Designing a minibinder against a Trypanosoma MIP18 family-like protein

The surface covered by the binder was a patch of helices and neighbouring loops on a MIP18 family-like domain-containing protein from Trypanosoma, with hydrophobic side chains lying among charged ones. The binder was a 66-residue helical miniprotein. All structures and binding outcomes described here were computed by a predictive model, and none was measured.

Target sequence: MTDRLTAEDVFYELSTIRDPERPDCTLADLDVVAMNRCRVEYIESSADFQSLRGQGCNDSGKPSVVVKVILQPTVPHCSLMEFICLCVYVRLREVFSLSNNAKFDITLVDGSHVRQRELEKQVADKERLAAAMEDKALLQEVERHINCE

Starting binder: PSLDELLRRAPNFSDADIDEAVEQVRRLSATQGRIHAVFLMRRAPNNPRAQRMLQELYEELQRRPQ

Predicted starting complex, target first:
């Protein structure tokens, strides 16, 4: 069994997240996520591959995987962009929950947000993400946007 | 200042910044307001006034009908 997730799978799973400013629209409707801005790269074991395994051990023989998602804010001063990044992060964790070796590279289209570098650092910071995953109020809001009912 | 700018200022909020943030967040939808209140509190963890005022605002927004 060699079921690998593709960029299309990632896009499809992210495409249903609701926008917090326009709740009748999804992130795909607003072109915040797009198929051509999702990549999935499976990495075979090597010394170079070991440096990319931020969370996982590859002891089970499963490949390391890097998921790259480039998001496009709807406006350059979007104050909800960190929240949107977190929704994407949480959803990617769910999609790749059976892989102990996944690394998520969430970035913004170059020049698309006035705080691009700060936002990219925040969503790459494992300690900030771990703290966010312990924040009940924050996760409640995230779950509302991922799992619209 | 915009809400994005207020988020950037939050680690070093003045009292005027806190008052402005609360005023702007209250004018948002309940959903957008709750999200902003949470992020402002997270960015100002060592500011007791910001924590108190934003927590009260968050609870107010949870009670607001959609």
């Amino acid at each position: 069994m060699t079921d690998r997730l593709t960029a299309e799978d990632v896009f499809y799973e992210l495409s249903t997240i609701r926008d917090p400013e326009r709740p009748d629209c999804t992130l795909a409707d607003l072109d915040v996520v797009a198929m051509n801005r999702c990549r999935v790269e499976y990495i075979e074991s090597s010394a170079d591959f070991q440096s990319l395994r931020g969370q996982g051990c590859n002891d089970s023989g499963k490949p390391s995987v890097v998921v790259k998602v480039i998001l496009q804010p709807t406006v350059p001063h979007c104050s909800l962009m960190e929240f949107i990044c977190l929704c994407v992060y949480v959803r990617l964790r769910e999609v790749f929950s059976l892989s102990n070796n996944a690394k998520f590279d969430i970035t913004l289209v170059d020049g698309s947000h006035v705080r691009q570098r700060e936002l990219e650092k925040q969503v790459a910071d494992k300690e900030r993400l771990a703290a966010a995953m312990e924040d009940k109020a924050l996760l409640q809001e995230v779950e509302r946007h991922i799992n619209c009912e | 200042p915009s809400l994005d700018e207020l988020l950037r200022r939050a680690p070093n909020f003045s009292d005027a910044d806190i008052d402005e943030a609360v005023e702007q967040v209250r004018r948002l939808s309940a959903t957008q307001g709750r999200i902003h209140a949470v992020f402002l509190m997270r960015r100002a963890p060592n500011n007791p006034r910001a924590q108190r005022m934003l927590q009260e605002l968050y609870e107010e927004l949870q009670r607001r009908p959609q």

At the start, the binder's third helix laid Ile35, Val38 and Phe39 across a patch formed by target Leu80, Phe83 and Leu138, while binder His36 hydrogen-bonded to target Ser79. Its first helix met the target loops carrying His77, Ser79 and Arg115. Each candidate was compared with the template, meaning the best design so far. Mutations always refer to the binder.

The first candidate, Asp4→Glu with Arg34→Pro, was predicted to weaken binding sharply. Asp4, in the first helix, had rested against target His77 and Ser79 and formed a salt bridge with Arg115, while Arg34, in the third, had paired with target Glu141. Both bridges disappeared and the binder shifted. Proline can distort a helix, but either mutation could have been responsible.

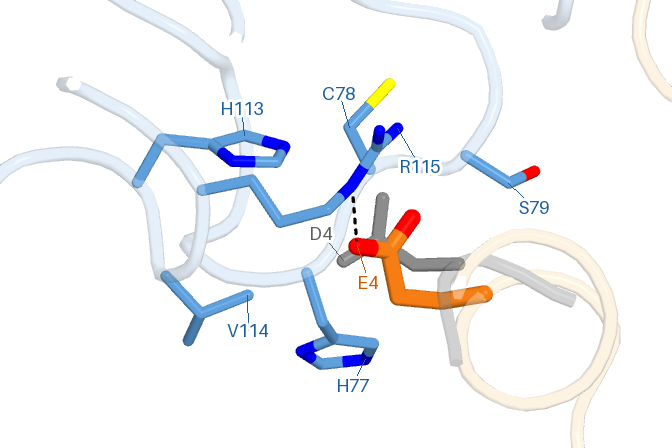
Asp4→Glu near target His77, Ser79 and Arg115, with the old side chain gray, the new one orange and target residues blue. Only one of the repeated predictions is pictured each time, with dashes for its possible hydrogen bonds; the text counts only contacts that most of the models share.

Asp4→Met alone also brought a large predicted loss of binding. The model could not place this candidate reliably, so its contacts were unknown, although methionine has no charge with which to pair with target Arg115.

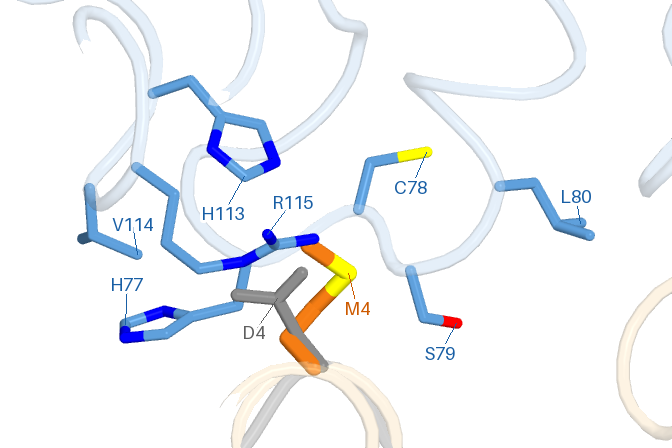
Asp4→Met laid onto the template's pose, near target His77, Ser79 and Arg115.

Phe39→Asn with Arg42→Leu was predicted to weaken binding greatly, again leaving no trustworthy pose. Phe39 had lain against target Glu82, Phe83 and Leu138, and Arg42, a turn further along, had touched Ala132 and Leu138 and paired with Asp135. The candidate gave up both a hydrophobic ring and a salt bridge, and their costs could not be separated.

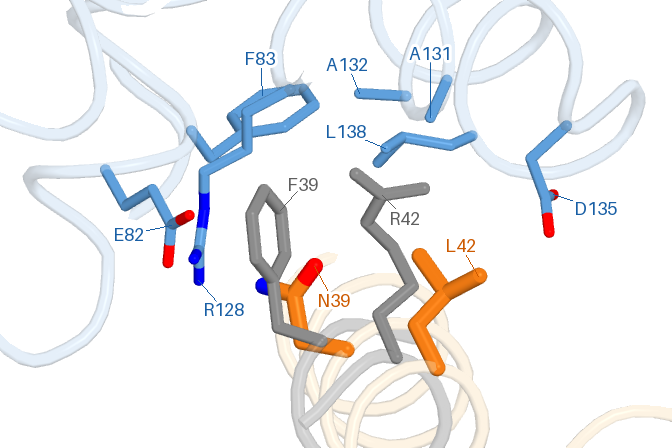
Phe39→Asn and Arg42→Leu with target Glu82, Phe83, Ala132, Asp135 and Leu138.

With Leu7→Tyr, predicted binding weakened. Leu7 had leaned on target Ser79, whereas tyrosine found no stable partner, and nearby Asp4 lost its packing against the target loops. The larger ring probably unseated the first helix, and a new hydrogen bond from binder Tyr58 to target Glu141 did not compensate.

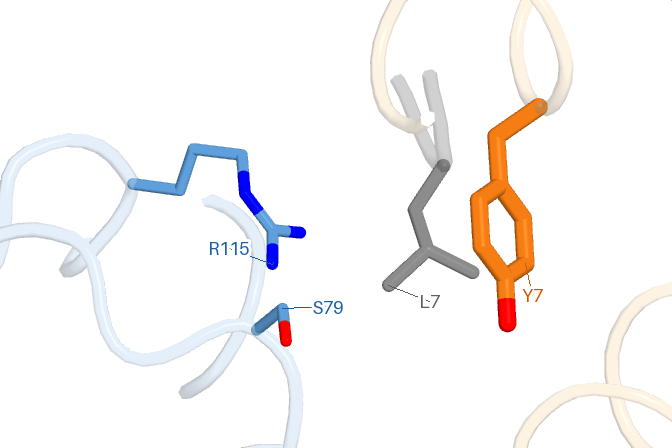
Leu7→Tyr near target Ser79 and Arg115.

The combination of Arg8→Tyr and Gln32→Asp was predicted to weaken binding. Tyr8 kept the old contact with target Arg115. Gln32 had touched target Glu21 and Leu80, but aspartate lost Leu80 and put a negative charge beside Glu21. Repulsion was a plausible cause, though this mutation was not tried alone.

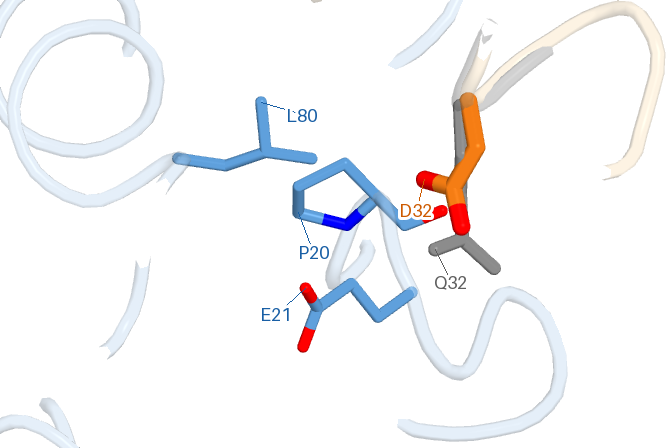
Gln32→Asp near target Pro20, Glu21 and Leu80.

For Ile35→Leu with Phe39→Trp, the prediction was much weaker binding, with no dependable placement. Ile35 had sat against target Leu80, Phe83 and Glu141, and shared Phe83 with Phe39. Both replacements were hydrophobic, which suggested that shape or size also mattered in this patch.

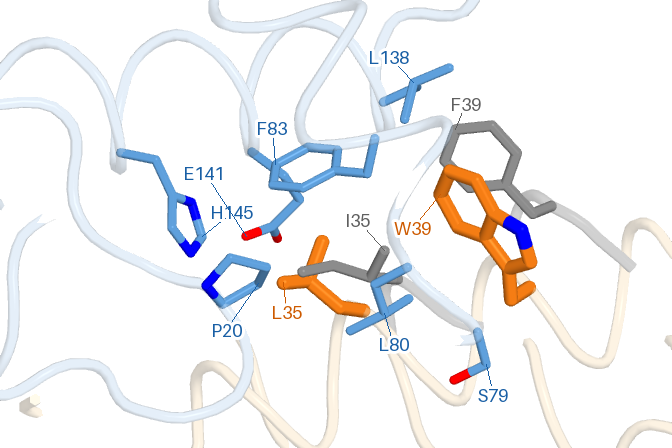
Ile35→Leu and Phe39→Trp with target Leu80, Phe83, Leu138 and Glu141.

Arg42→Phe with Arg43→His was predicted to strengthen binding. Phe42 gave up the salt bridge to target Asp135 but spread over Arg128, Ala131, Ala132 and Leu138, where the small alanines could leave room for a ring. Arg43 had paired with target Glu82 and Glu118 while sitting close to the positive Arg115 and Arg128. His43 instead hydrogen-bonded to Glu82 and Arg128. Better packing and less repulsion may both have helped, and the two mutations passed together into the new template.

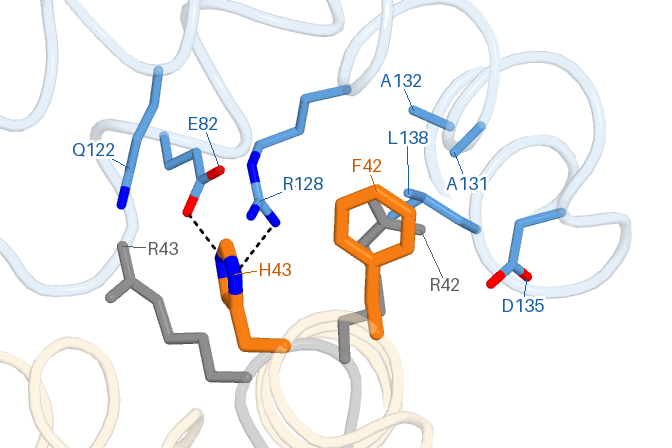
Arg42→Phe and Arg43→His with target Glu82, Arg128, Ala131, Ala132 and Asp135.

On this template, Asp4→Met left predicted binding about the same, and it was not kept. Methionine lost the salt bridge but retained target His77, Ser79 and Arg115 and reached Val114. The contrast with its earlier result suggested that the revised third helix made the binder less dependent on that bridge.

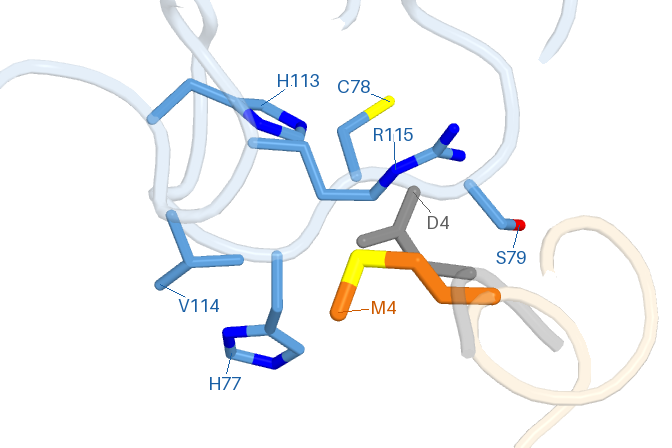
Asp4→Met near target His77, Ser79, Val114 and Arg115.

Val38→Leu was predicted to strengthen binding and was carried into the template. Both side chains touched target Ala137 and Leu138, and binder Tyr58 lost its contact with Ala137, so no new partner explained the gain. Leucine may have filled the space more fully, and it generally suits a helix better than valine.

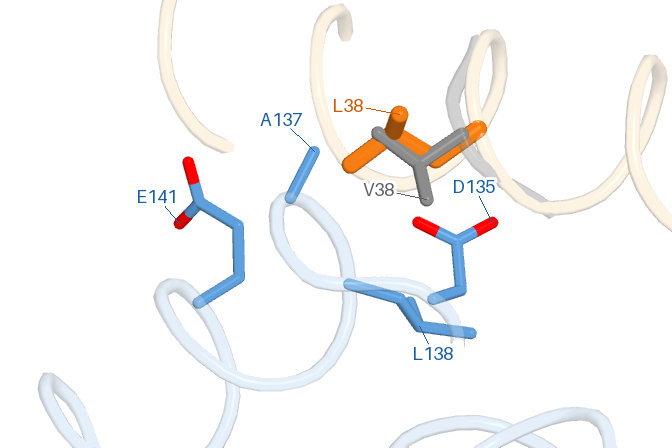
Val38→Leu near target Ala137 and Leu138.

Arg8→Glu with Phe42→Ile made no appreciable difference to predicted binding, and the template stayed. Glu8 still touched target Arg115 but came near the like charge of Glu118. Ile42 only grazed Arg128, Asp135 and Leu138, losing the ring's contact with the two alanines. Either both mutations mattered little or their effects cancelled.

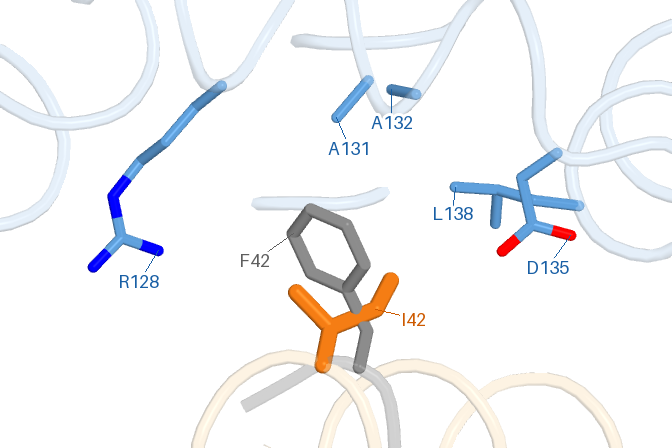
Phe42→Ile with target Arg128, Ala131, Ala132, Asp135 and Leu138.

Leu3→Phe was predicted to weaken binding severely. Old and new side chains alike only brushed target Ser79, so their own contacts did not explain the loss. Binder Asp4 lost target His77, and binder Arg8 approached the like charge of Arg115, hinting that the ring displaced the first helix.

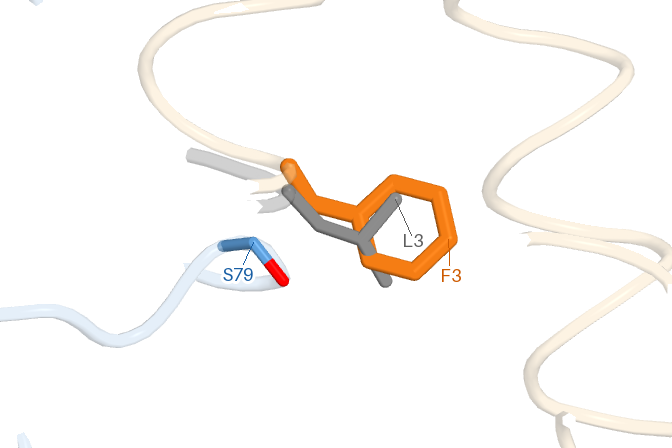
Leu3→Phe near target Ser79.

His43→Tyr gave weaker predicted binding. Tyrosine kept a hydrogen bond to target Glu82, added one to Gln122 and pressed against those residues and Arg128, but lost histidine's hydrogen bond to Arg128. That link may have been worth more than the added packing.

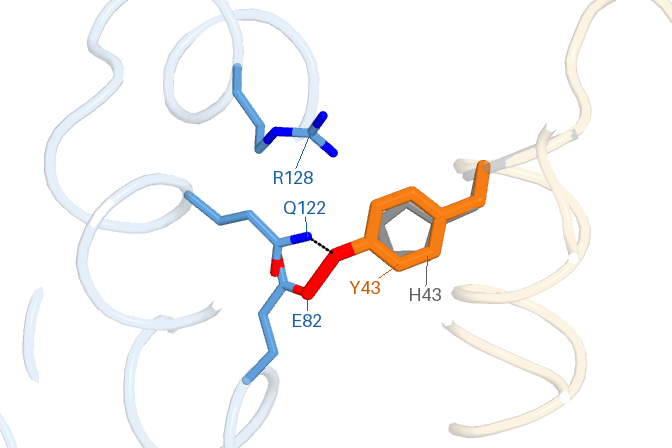
His43→Tyr with target Glu82, Gln122 and Arg128.

After Phe39→Lys, predicted binding weakened drastically and no convincing pose remained. Although target Glu82 offered an opposite charge, the ring had also covered Phe83 and Leu138, and a charged group was probably costly to bury there.

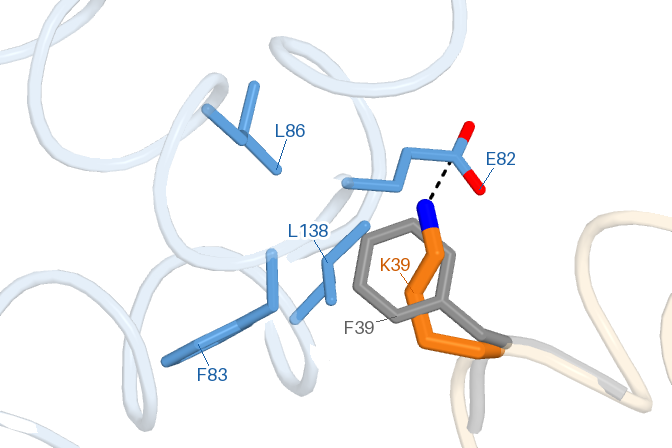
Phe39→Lys with target Glu82, Phe83, Leu86 and Leu138.

Asp4→Tyr was predicted to weaken binding greatly. Tyrosine touched target His77, Val114 and Arg115 but lost Ser79 and the salt bridge. Since uncharged methionine had been tolerated once positions 42 and 43 had changed, the rigid ring may have mattered as well as the missing charge.

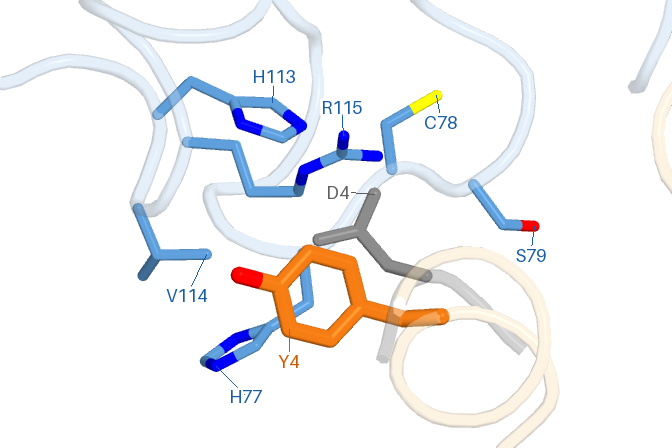
Asp4→Tyr near target His77, Ser79, Val114 and Arg115.

Phe39→Leu left predicted binding essentially unchanged and was not adopted. Leucine made only light contact with target Ser79, Glu82, Phe83 and Leu138, and binder Gln32 and Arg34 lost some packing. Set beside the lysine result, this suggested that hydrophobic character mattered more here than aromaticity.

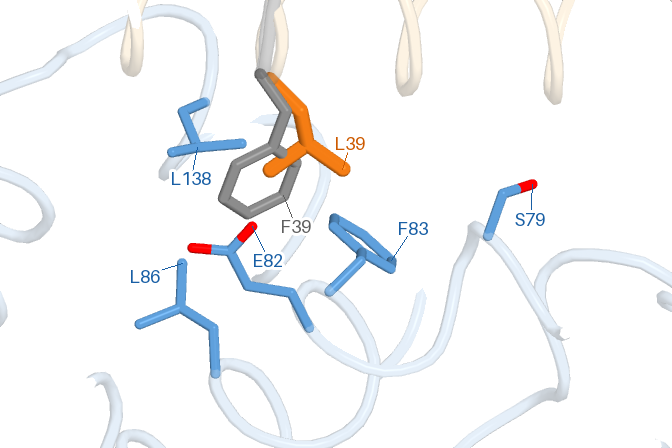
Phe39→Leu with target Ser79, Glu82, Phe83 and Leu138.

A large predicted weakening followed Asp4→Arg with Gln32→Met. Arg4 kept aspartate's neighbours and added target Val114, but replaced the salt bridge with a positive side chain beside Arg115. Met32 added target Pro20 to glutamine's contacts, while binder Arg34 and His36 lost packing. The charge reversal was a likely contributor, although it was not isolated.

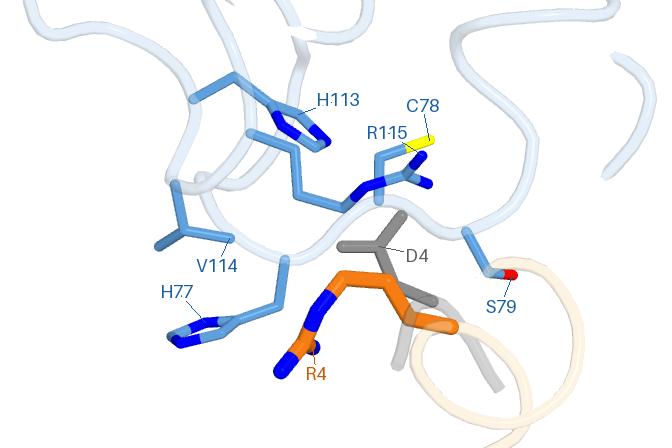
Asp4→Arg near target His77, Ser79, Val114 and Arg115.

Leu3→Tyr with Thr31→Val was predicted to weaken binding markedly. Tyr3 settled against target Ser79, but binder Asp4 and Leu7 lost their contacts with it, and Asp4 also left His77. Position 31, in the third helix, still only skimmed target Pro20 and His145 and no longer reached Glu141. The resemblance to Leu3→Phe pointed toward the ring, without excluding an effect of valine.

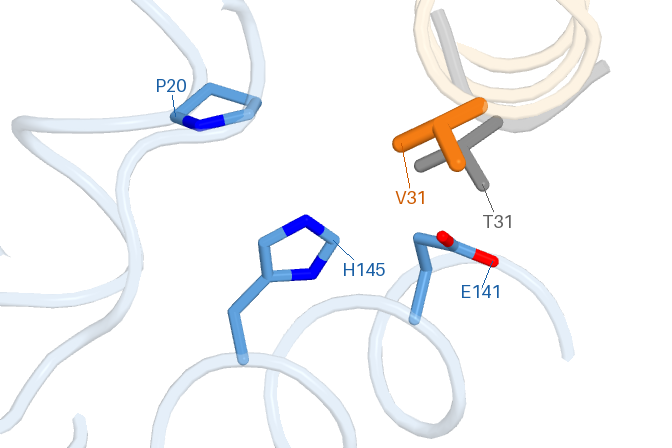
Thr31→Val near target Pro20, Glu141 and His145.

Thr31→Trp with Arg34→Glu led to far weaker predicted binding. Tryptophan reached target Pro23, Arg144 and His145, but Glu34 turned the salt bridge with Glu141 into a meeting of like charges. Binder Asp4, Gln32 and His36 also lost packing. Bulk, repulsion or both may have disturbed the fit.

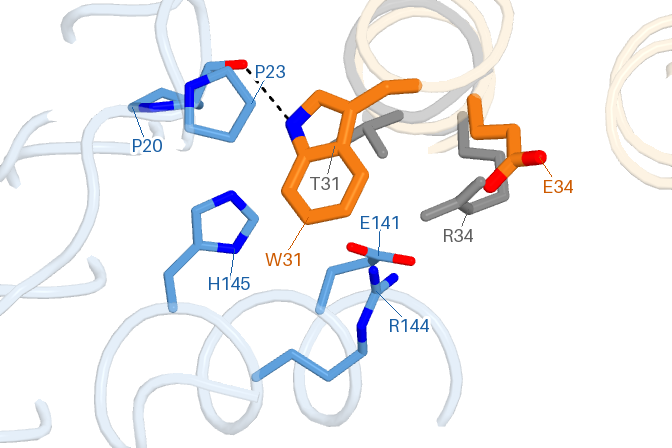
Thr31→Trp and Arg34→Glu with target Pro23, Glu141, Arg144 and His145.

The best design overall carried Val38→Leu, Arg42→Phe and Arg43→His. It was predicted to bind far more strongly than the starting binder, with a confidently modelled interface.

Final binder: PSLDELLRRAPNFSDADIDEAVEQVRRLSATQGRIHALFLMFHAPNNPRAQRMLQELYEELQRRPQ

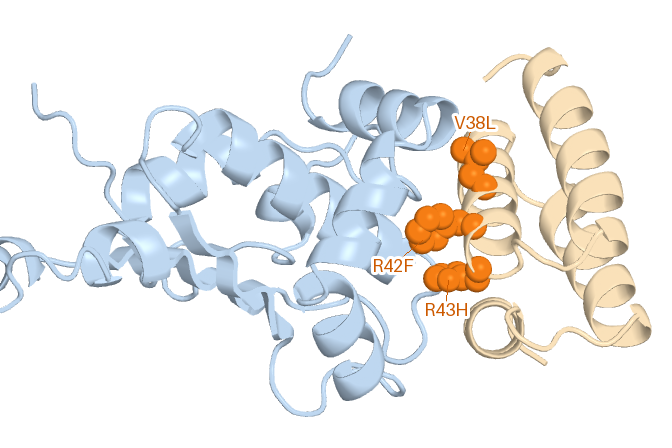
The final complex, with the target pale blue, the binder pale orange and the side chains that differ from the start as orange spheres.

The predictions favored a hydrophobic face on the binder's third helix, with Ile35, Leu38 and Phe39 covering target Leu80, Phe83, Ala137 and Leu138. Position 39 accepted leucine but not lysine, and the paired changes that introduced asparagine or tryptophan there fared badly. Phe42 lay over target Ala131 and Ala132, although a candidate with isoleucine there did about as well, and histidine was preferred to tyrosine at position 43, linking target Glu82 and Arg128.

Around this face, the favored designs kept Gln32 near target Glu21, His36 bonded to Ser79, Arg34 paired with Glu141 and Asp4 paired with Arg115, with methionine a tolerable substitute for Asp4 only on the improved template. The predictions argued against aromatic rings at binder positions 3, 4 and 7 and, less firmly because the mutations came in pairs, against proline at 34, a positive charge at 4, and negative charges at 32 and 34.